Scientist: The target is an SDR family NAD(P)-dependent oxidoreductase from Spirochaetaceae.

Target sequence: MNKTVLIIGSETLLGRKLIEVYLNSGCKVIAPVMTSQETMKESEKKNLLVIPWNRGSLVSAKTVYRESIRVFGTLDQAIIVNPELSSTPAFEDIDTEVMDELLNIYIHGTLYLIREILNYFKSKESGTLVFAETEKGLSPTAVLPSLISGSFHNTVEGLLLTDLEGLKSCAFTSRLTEMEDYAQFIRGILESDDPKINGEWLLFSEKKNLFQSLPILKRK

Starting binder: SDDDDLEEIEIWALPVYMIELSEEQVDELYDEIKEELTEELGTDDFEVKINAGDDFIVVSFDMDVLVKDEEEAEELAEEVIDVINEVVEKFAN

Co-folded model of the target and the binder:
Amino acid sequence: MNKTVLIIGSETLLGRKLIEVYLNSGCKVIAPVMTSQETMKESEKKNLLVIPWNRGSLVSAKTVYRESIRVFGTLDQAIIVNPELSSTPAFEDIDTEVMDELLNIYIHGTLYLIREILNYFKSKESGTLVFAETEKGLSPTAVLPSLISGSFHNTVEGLLLTDLEGLKSCAFTSRLTEMEDYAQFIRGILESDDPKINGEWLLFSEKKNLFQSLPILKRK
Amino acid sequence: SDDDDLEEIEIWALPVYMIELSEEQVDELYDEIKEELTEELGTDDFEVKINAGDDFIVVSFDMDVLVKDEEEAEELAEEVIDVINEVVEKFAN
Repeated sequence: MNKTVLIIGSETLLGRKLIEVYLNSGCKVIAPVMTSQETMKESEKKNLLVIPWNRGSLVSAKTVYRESIRVFGTLDQAIIVNPELSSTPAFEDIDTEVMDELLNIYIHGTLYLIREILNYFKSKESGTLVFAETEKGLSPTAVLPSLISGSFHNTVEGLLLTDLEGLKSCAFTSRLTEMEDYAQFIRGILESDDPKINGEWLLFSEKKNLFQSLPILKRK
Repeated sequence: SDDDDLEEIEIWALPVYMIELSEEQVDELYDEIKEELTEELGTDDFEVKINAGDDFIVVSFDMDVLVKDEEEAEELAEEVIDVINEVVEKFAN
């Protein structure tokens, strides 16, 4: 049967398109959400598991992958879309308790989940850890959104440079806003299972009538 | 200052096309891409792979080139992608 894929970022358009694309390809999909009764009703689909996820809780991060294993037996791939922070007050006006909460949700929560997924993949000596950035997530207009976006980007840079000892990792970025096409690009590249993608950034850039990547150039 | 200042650069391209092809059509596409690229580049010292799913294909192109700089490699890569696009468009209908 097809892979079991964890998709983080179902609150974003890209994340929702990724869920649709992978379900339509016959994969099992786990979609953690920041709690809603209506999102729990969507978990009635056979190949889709929707799980409440409190980003600020390490216990919640552990529950995400454990429920994935309990329901589908394994987790083969995780796709993590960069978090999108909604508007904030001017930086000098933000209450420090609110600031701490936002950093906990959007920075610590992301790190907790990555850490738990990576430890699981290491324990079974297999897995693919994938990151995806959107143009919107890379062009924030305020201080805290900029910090959150930048922390995600630099975390990915660090992970791609790390020898993950038999695990695979890659990252995607885009200069386009067509999230359905971007999601199909991501799926196509990952399903090609080309070992050369390991450790690479892949840029989605549509060129007229057909979408395609920009070429990767490496000096030898 | 002369041709001895060339750099060796790897060009790796991964165009993705939302197109459904039969196994026979994928084989035909591979052959035509190889033929057209060999003619365009004047060599067959490159690799092409096609990975096909139910409703998409990924064409992987990989070639080591000797060029003066990264800009020259980019121009060559764009020519390669244009050739691949033209061949794939023949199979789009």

All structures and binding effects here come from computational prediction, not laboratory measurement.

Is changing the binder's L to Q at position 14, with M to L at position 18, an upgrade?

Colleague: No, a predicted downgrade. In the starting binder, L14 on the first strand rests against target I189, and loop residue M18 meets target Q184 and F211. The mutant cannot be placed reliably. Losing hydrophobic contact at I189 may hurt, but either mutation could be responsible.

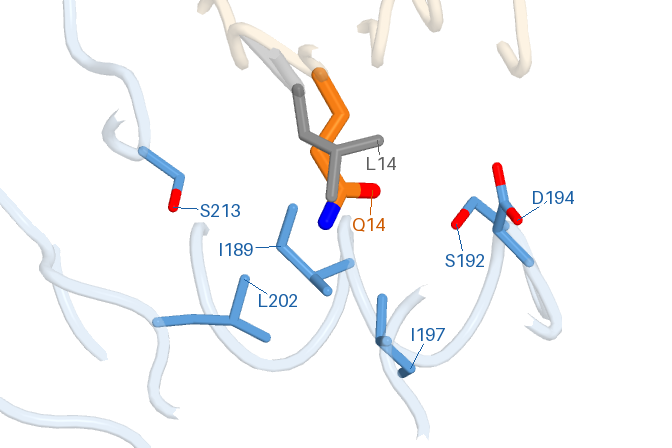
L to Q at position 14 near target I189 and S213, with the old side chain gray, the new one orange and target residues blue. Each close-up shows one of several predicted models, with close polar atoms joined by dashes; the text counts only contacts that most of the models share.

Scientist: Is E to Q at position 10, with S to H at position 60, deleterious to binding?

Colleague: Yes, deleterious in the prediction. Binder E10 forms a salt bridge with target K196, while binder S60 only grazes target D194. The new arrangement is uncertain. Neutral glutamine cannot keep that bridge, though the larger histidine may also matter.

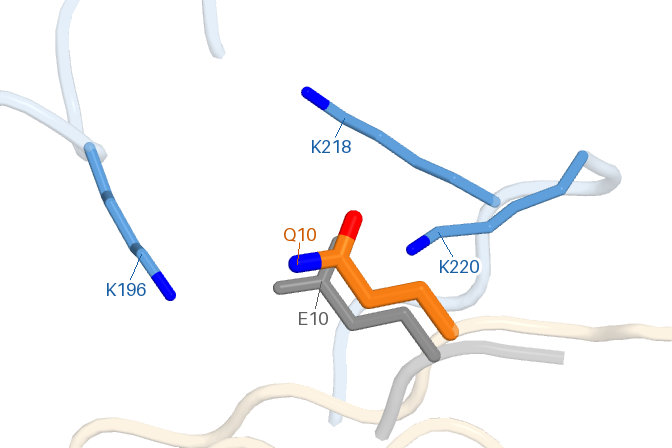
E to Q at position 10, with target K196, K218 and K220.

Scientist: I to W at position 9: good idea or bad idea for binding?

Colleague: Neither, really. Predicted binding holds steady. Isoleucine lies against target L217 and R219, and tryptophan keeps both and adds K218. With contacts gained and lost elsewhere, the extra bulk brings no clear benefit.

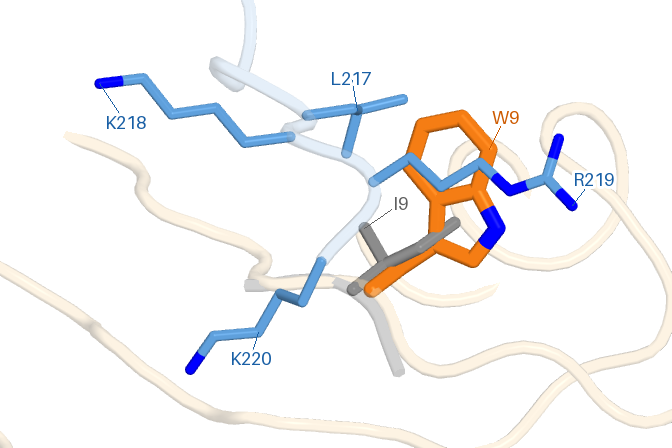
I to W at position 9, with target L217, K218 and R219.

Scientist: Up, down, or flat: how does Y to H at position 17 affect binding?

Colleague: Down, as modelled. Binder Y17, on the first strand, leans on target L210. The mutant has no dependable placement; perhaps the smaller, more polar histidine covers that leucine poorly.

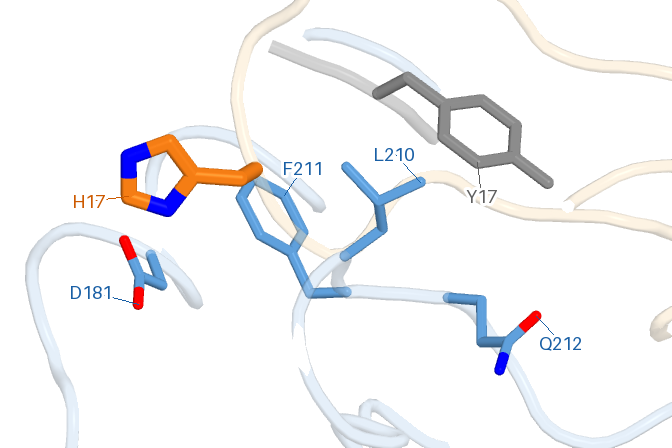
Y to H at position 17, overlaid on the earlier design's pose near target L210, F211 and Q212.

Scientist: Does D to T at position 55 strengthen or weaken the complex?

Colleague: It is predicted to weaken it. D55, in a binder loop, pairs with positively charged target R187. Threonine is uncharged, which may explain why no convincing complex emerges.

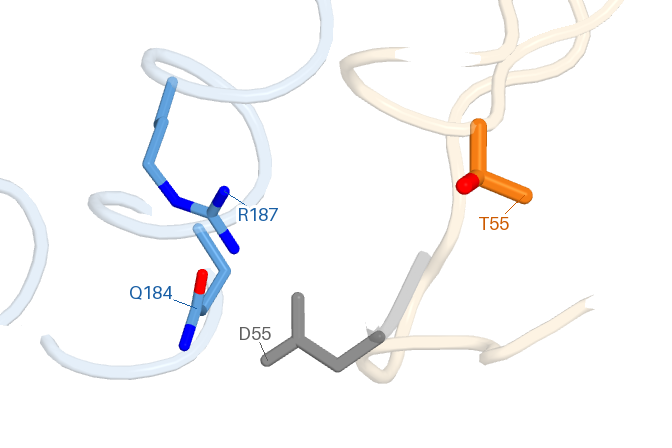
D to T at position 55, overlaid on the earlier design's pose beside target Q184 and R187.

Scientist: Is I to V at position 9, with E to M at position 74, affinity-enhancing, affinity-reducing, or neutral?

Colleague: Neutral, by prediction. The shorter valine keeps target L217 but loses R219. On the binder's second helix, methionine retains glutamate's contact with target L217 and adds P215. The effects could be small or could cancel.

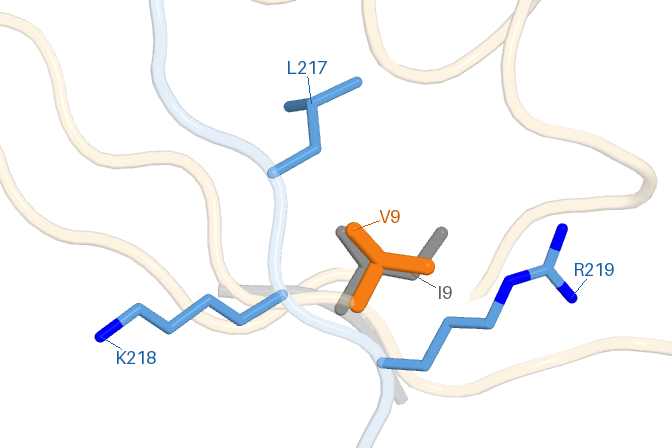
I to V at position 9, with target L217, K218 and R219.

Scientist: Is E to P at position 7 an upgrade?

Colleague: No, more of a predicted sidegrade. Proline still touches target R219 but loses glutamate's salt bridge to it, so that charge pair seems dispensable.

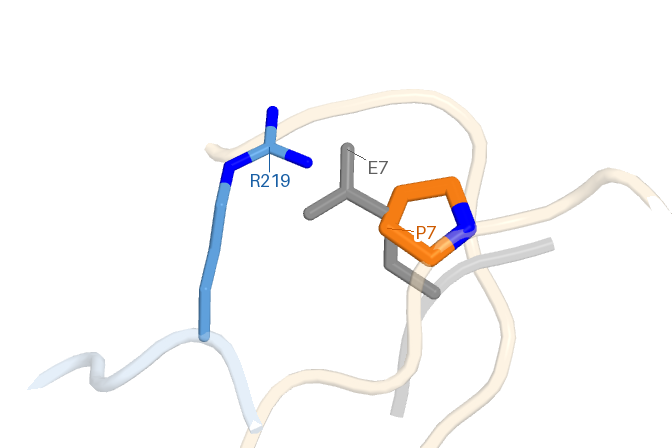
E to P at position 7, beside target R219.

Scientist: Is W to N at position 12 deleterious to binding?

Colleague: Yes, it is expected to be. Binder W12 nestles against target K196, I197 and I216, with a backbone hydrogen bond to I216. The mutant's position is unresolved. Small, polar asparagine probably cannot replace the ring's broad nonpolar surface.

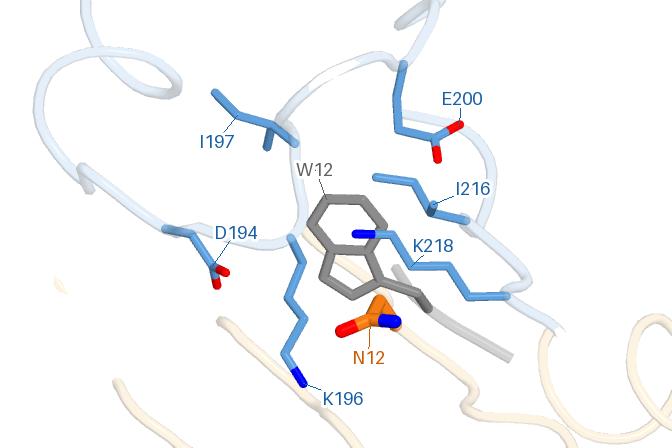
W to N at position 12, with target K196, I197 and I216.

Scientist: I to E at position 11, with N to A at position 85: good idea or bad?

Colleague: Bad idea; predicted binding drops. Binder I11 touches target L217, and N85 on the second helix hydrogen-bonds to target Q212. No trustworthy arrangement appears for the mutant. A charge beside leucine could be costly, as could losing the hydrogen bond.

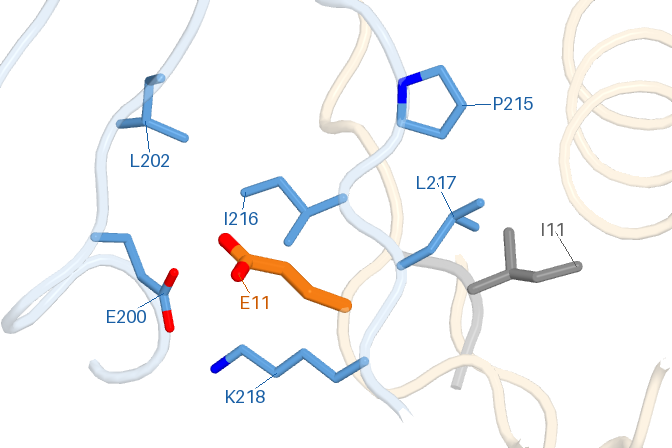
I to E at position 11, overlaid on the earlier design's pose near target P215, I216 and L217.

Scientist: Up, down, or flat for I to F at position 11?

Colleague: Flat, as computed. Phenylalanine keeps target L217 and reaches P215, while binder I81 loses its contact with that proline. The site apparently accepts a larger hydrophobic group without rewarding it.

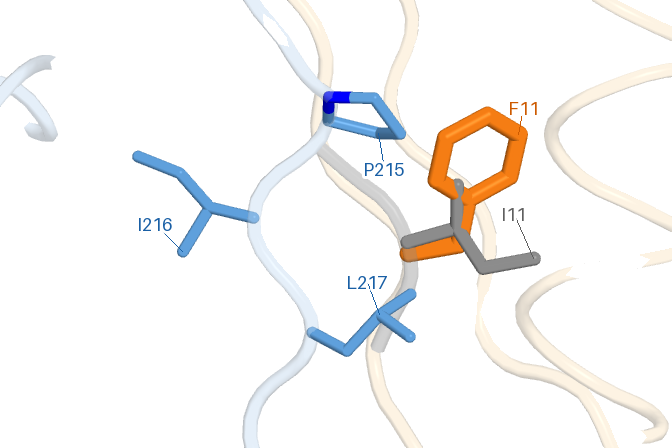
I to F at position 11, with target P215, I216 and L217.

Scientist: Does V to L at position 58 strengthen or weaken the complex?

Colleague: Weakens it, in the model. V58, on the binder's third strand, sits against target G188 and S192. The mutant's fit is uncertain. Those small residues let the target helix come close, probably leaving little room for leucine.

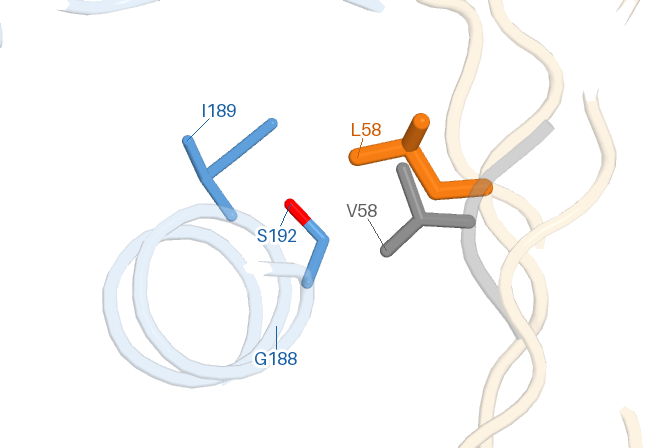
V to L at position 58, with target G188, I189 and S192.

Scientist: Classify D to W at position 55: affinity-enhancing, affinity-reducing, or neutral?

Colleague: Predicted to be affinity-reducing. Tryptophan cannot reproduce aspartate's salt bridge to target R187. Aromatic rings can stack on arginine, but no reliable structure supports that here.

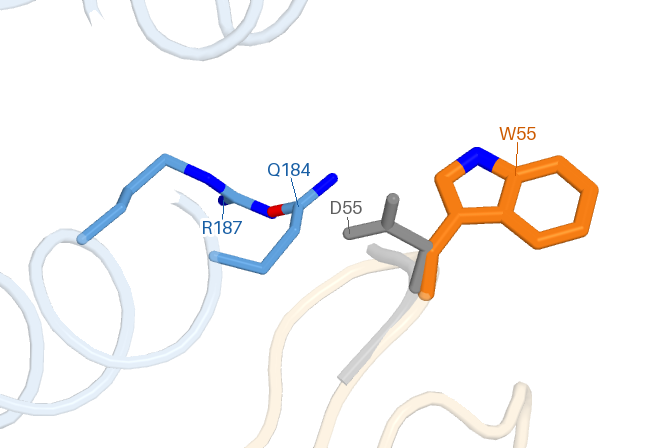
D to W at position 55, overlaid on the earlier design's pose beside target Q184 and R187.

Scientist: Is E to Y at position 70 an upgrade?

Colleague: No, a sidegrade in the prediction. This second-helix residue trades a salt bridge with target R219 for packing against L217 and R219. Alongside shifts elsewhere, the exchange appears roughly even.

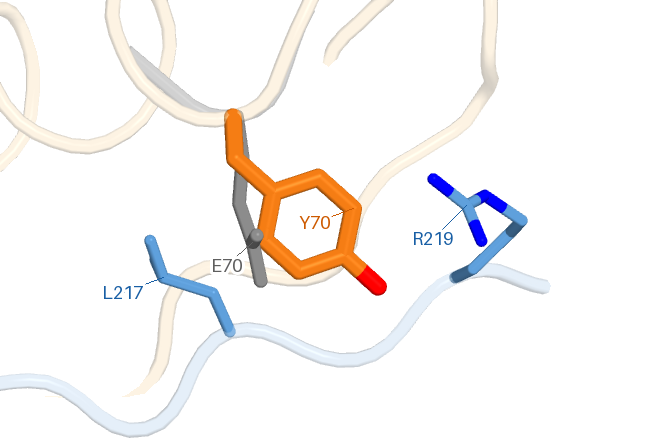
E to Y at position 70, with target L217 and R219.

Scientist: Is D to N at position 55 deleterious?

Colleague: Yes, predicted binding suffers, and the mutant has no credible placement. Asparagine nearly matches aspartate's shape but lacks its charge. Together with threonine and tryptophan, this suggests the charge facing target R187 is what matters.

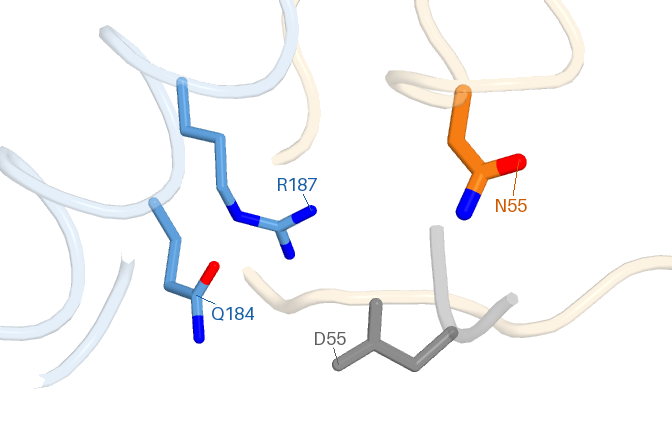
D to N at position 55, overlaid on the earlier design's pose beside target Q184 and R187.

Scientist: N to F at position 51: good idea or bad idea?

Colleague: Good idea; predicted affinity rises sharply, and this mutant replaces the starting design as the current lead. On the binder's second strand, asparagine touches target S192, whereas phenylalanine spans E191 and S192. The ring plausibly covers more of that helix, including glutamate's nonpolar stem. The gain comes although binder A13 loses target P215 and binder N85 loses its hydrogen bond to target Q212.

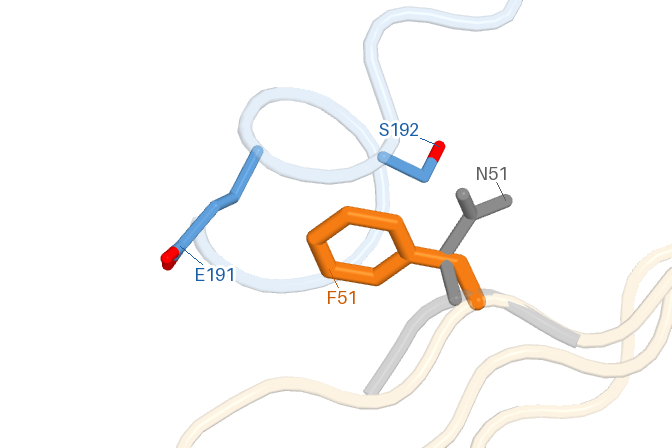
N to F at position 51, with target E191 and S192.

Scientist: Up, down, or flat for F to K at position 56, with E to D at position 74?

Colleague: Far down from the current lead, as predicted. Binder loop residue F56 covers target R187, G188 and E191, while binder E74 only brushes target L217. The new geometry is unreliable. Replacing a ring with a positive charge near R187 is a plausible cause, but neither mutation is tested alone.

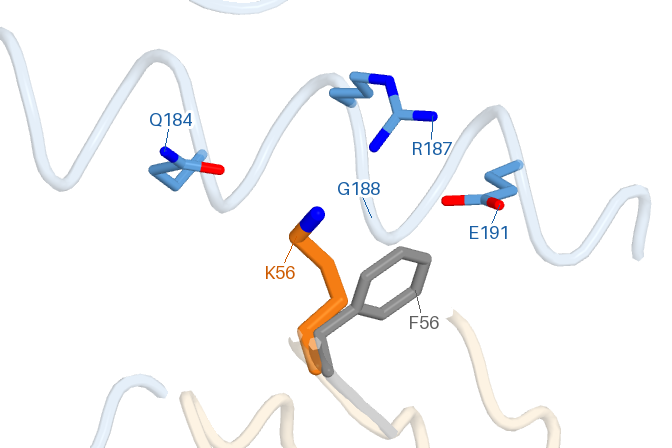
F to K at position 56, with target R187, G188 and E191.

Scientist: Does L to P at position 14, with P to M at position 15, strengthen or weaken the complex?

Colleague: Strengthens it greatly in the prediction, so both join F51 in the current lead. Like leucine, binder P14 touches target I189, and it adds packing and a backbone hydrogen bond with target S213. Position 15 only skims target F211 and Q212 before and after, with methionine also brushing L210. Elsewhere, binder W12, A13 and D62 gain packing against target D194, P215 and K196, respectively. Moving the proline may seat the strand better, but neither mutation can take sole credit.

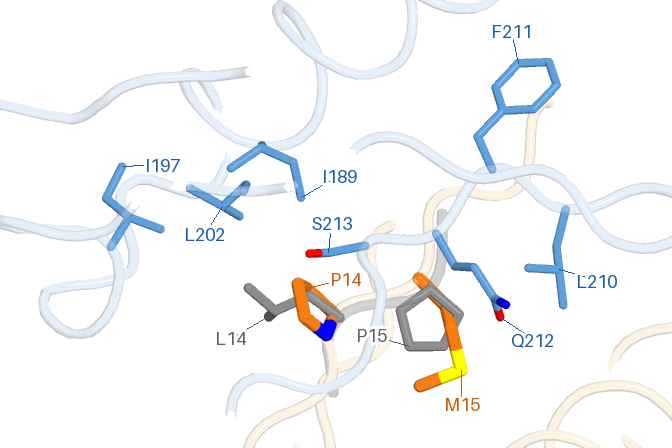
L to P at position 14 and P to M at position 15, with target I189, L210, F211, Q212 and S213.

Scientist: Which design is best overall?

Colleague: The one carrying F51, P14 and M15, which is predicted to bind far better than the start, with a confidently modelled interface.

Final binder: SDDDDLEEIEIWAPMVYMIELSEEQVDELYDEIKEELTEELGTDDFEVKIFAGDDFIVVSFDMDVLVKDEEEAEELAEEVIDVINEVVEKFAN

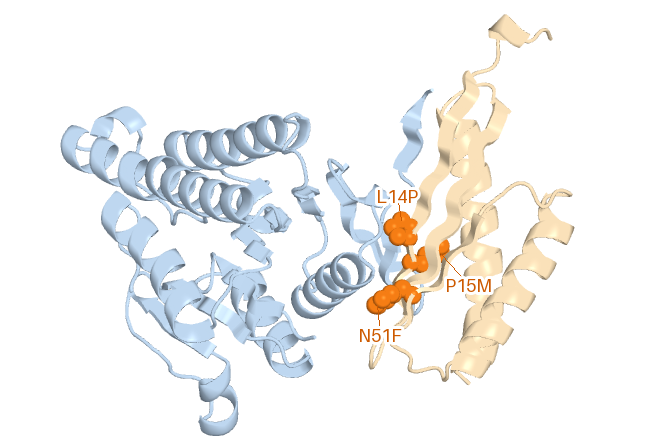
The final complex, with the target pale blue, the binder pale orange and side chains that differ from the start as orange spheres.

Scientist: What does this target want from a binder?

Colleague: The predictions favor a first strand that hydrogen-bonds along the target's backbone from F211 to K220 and carries hydrophobic side chains: I or F at position 11, W12, Y17, and P14 paired with M15. Against the target helix spanning R187 to S192, they favor aromatic F51, compact V58, negative D55 and probably aromatic F56. Binder E10 also seems worth keeping opposite target K196.

Binder positions 7, 9, 70 and 74 tolerate some changes without predicted gain. The predictions discourage neutralizing position 55, enlarging position 58, or putting smaller polar residues at 12 and 17. Polar or charged replacements at 11, 14 and 56 also look risky, though that evidence comes only from paired mutations.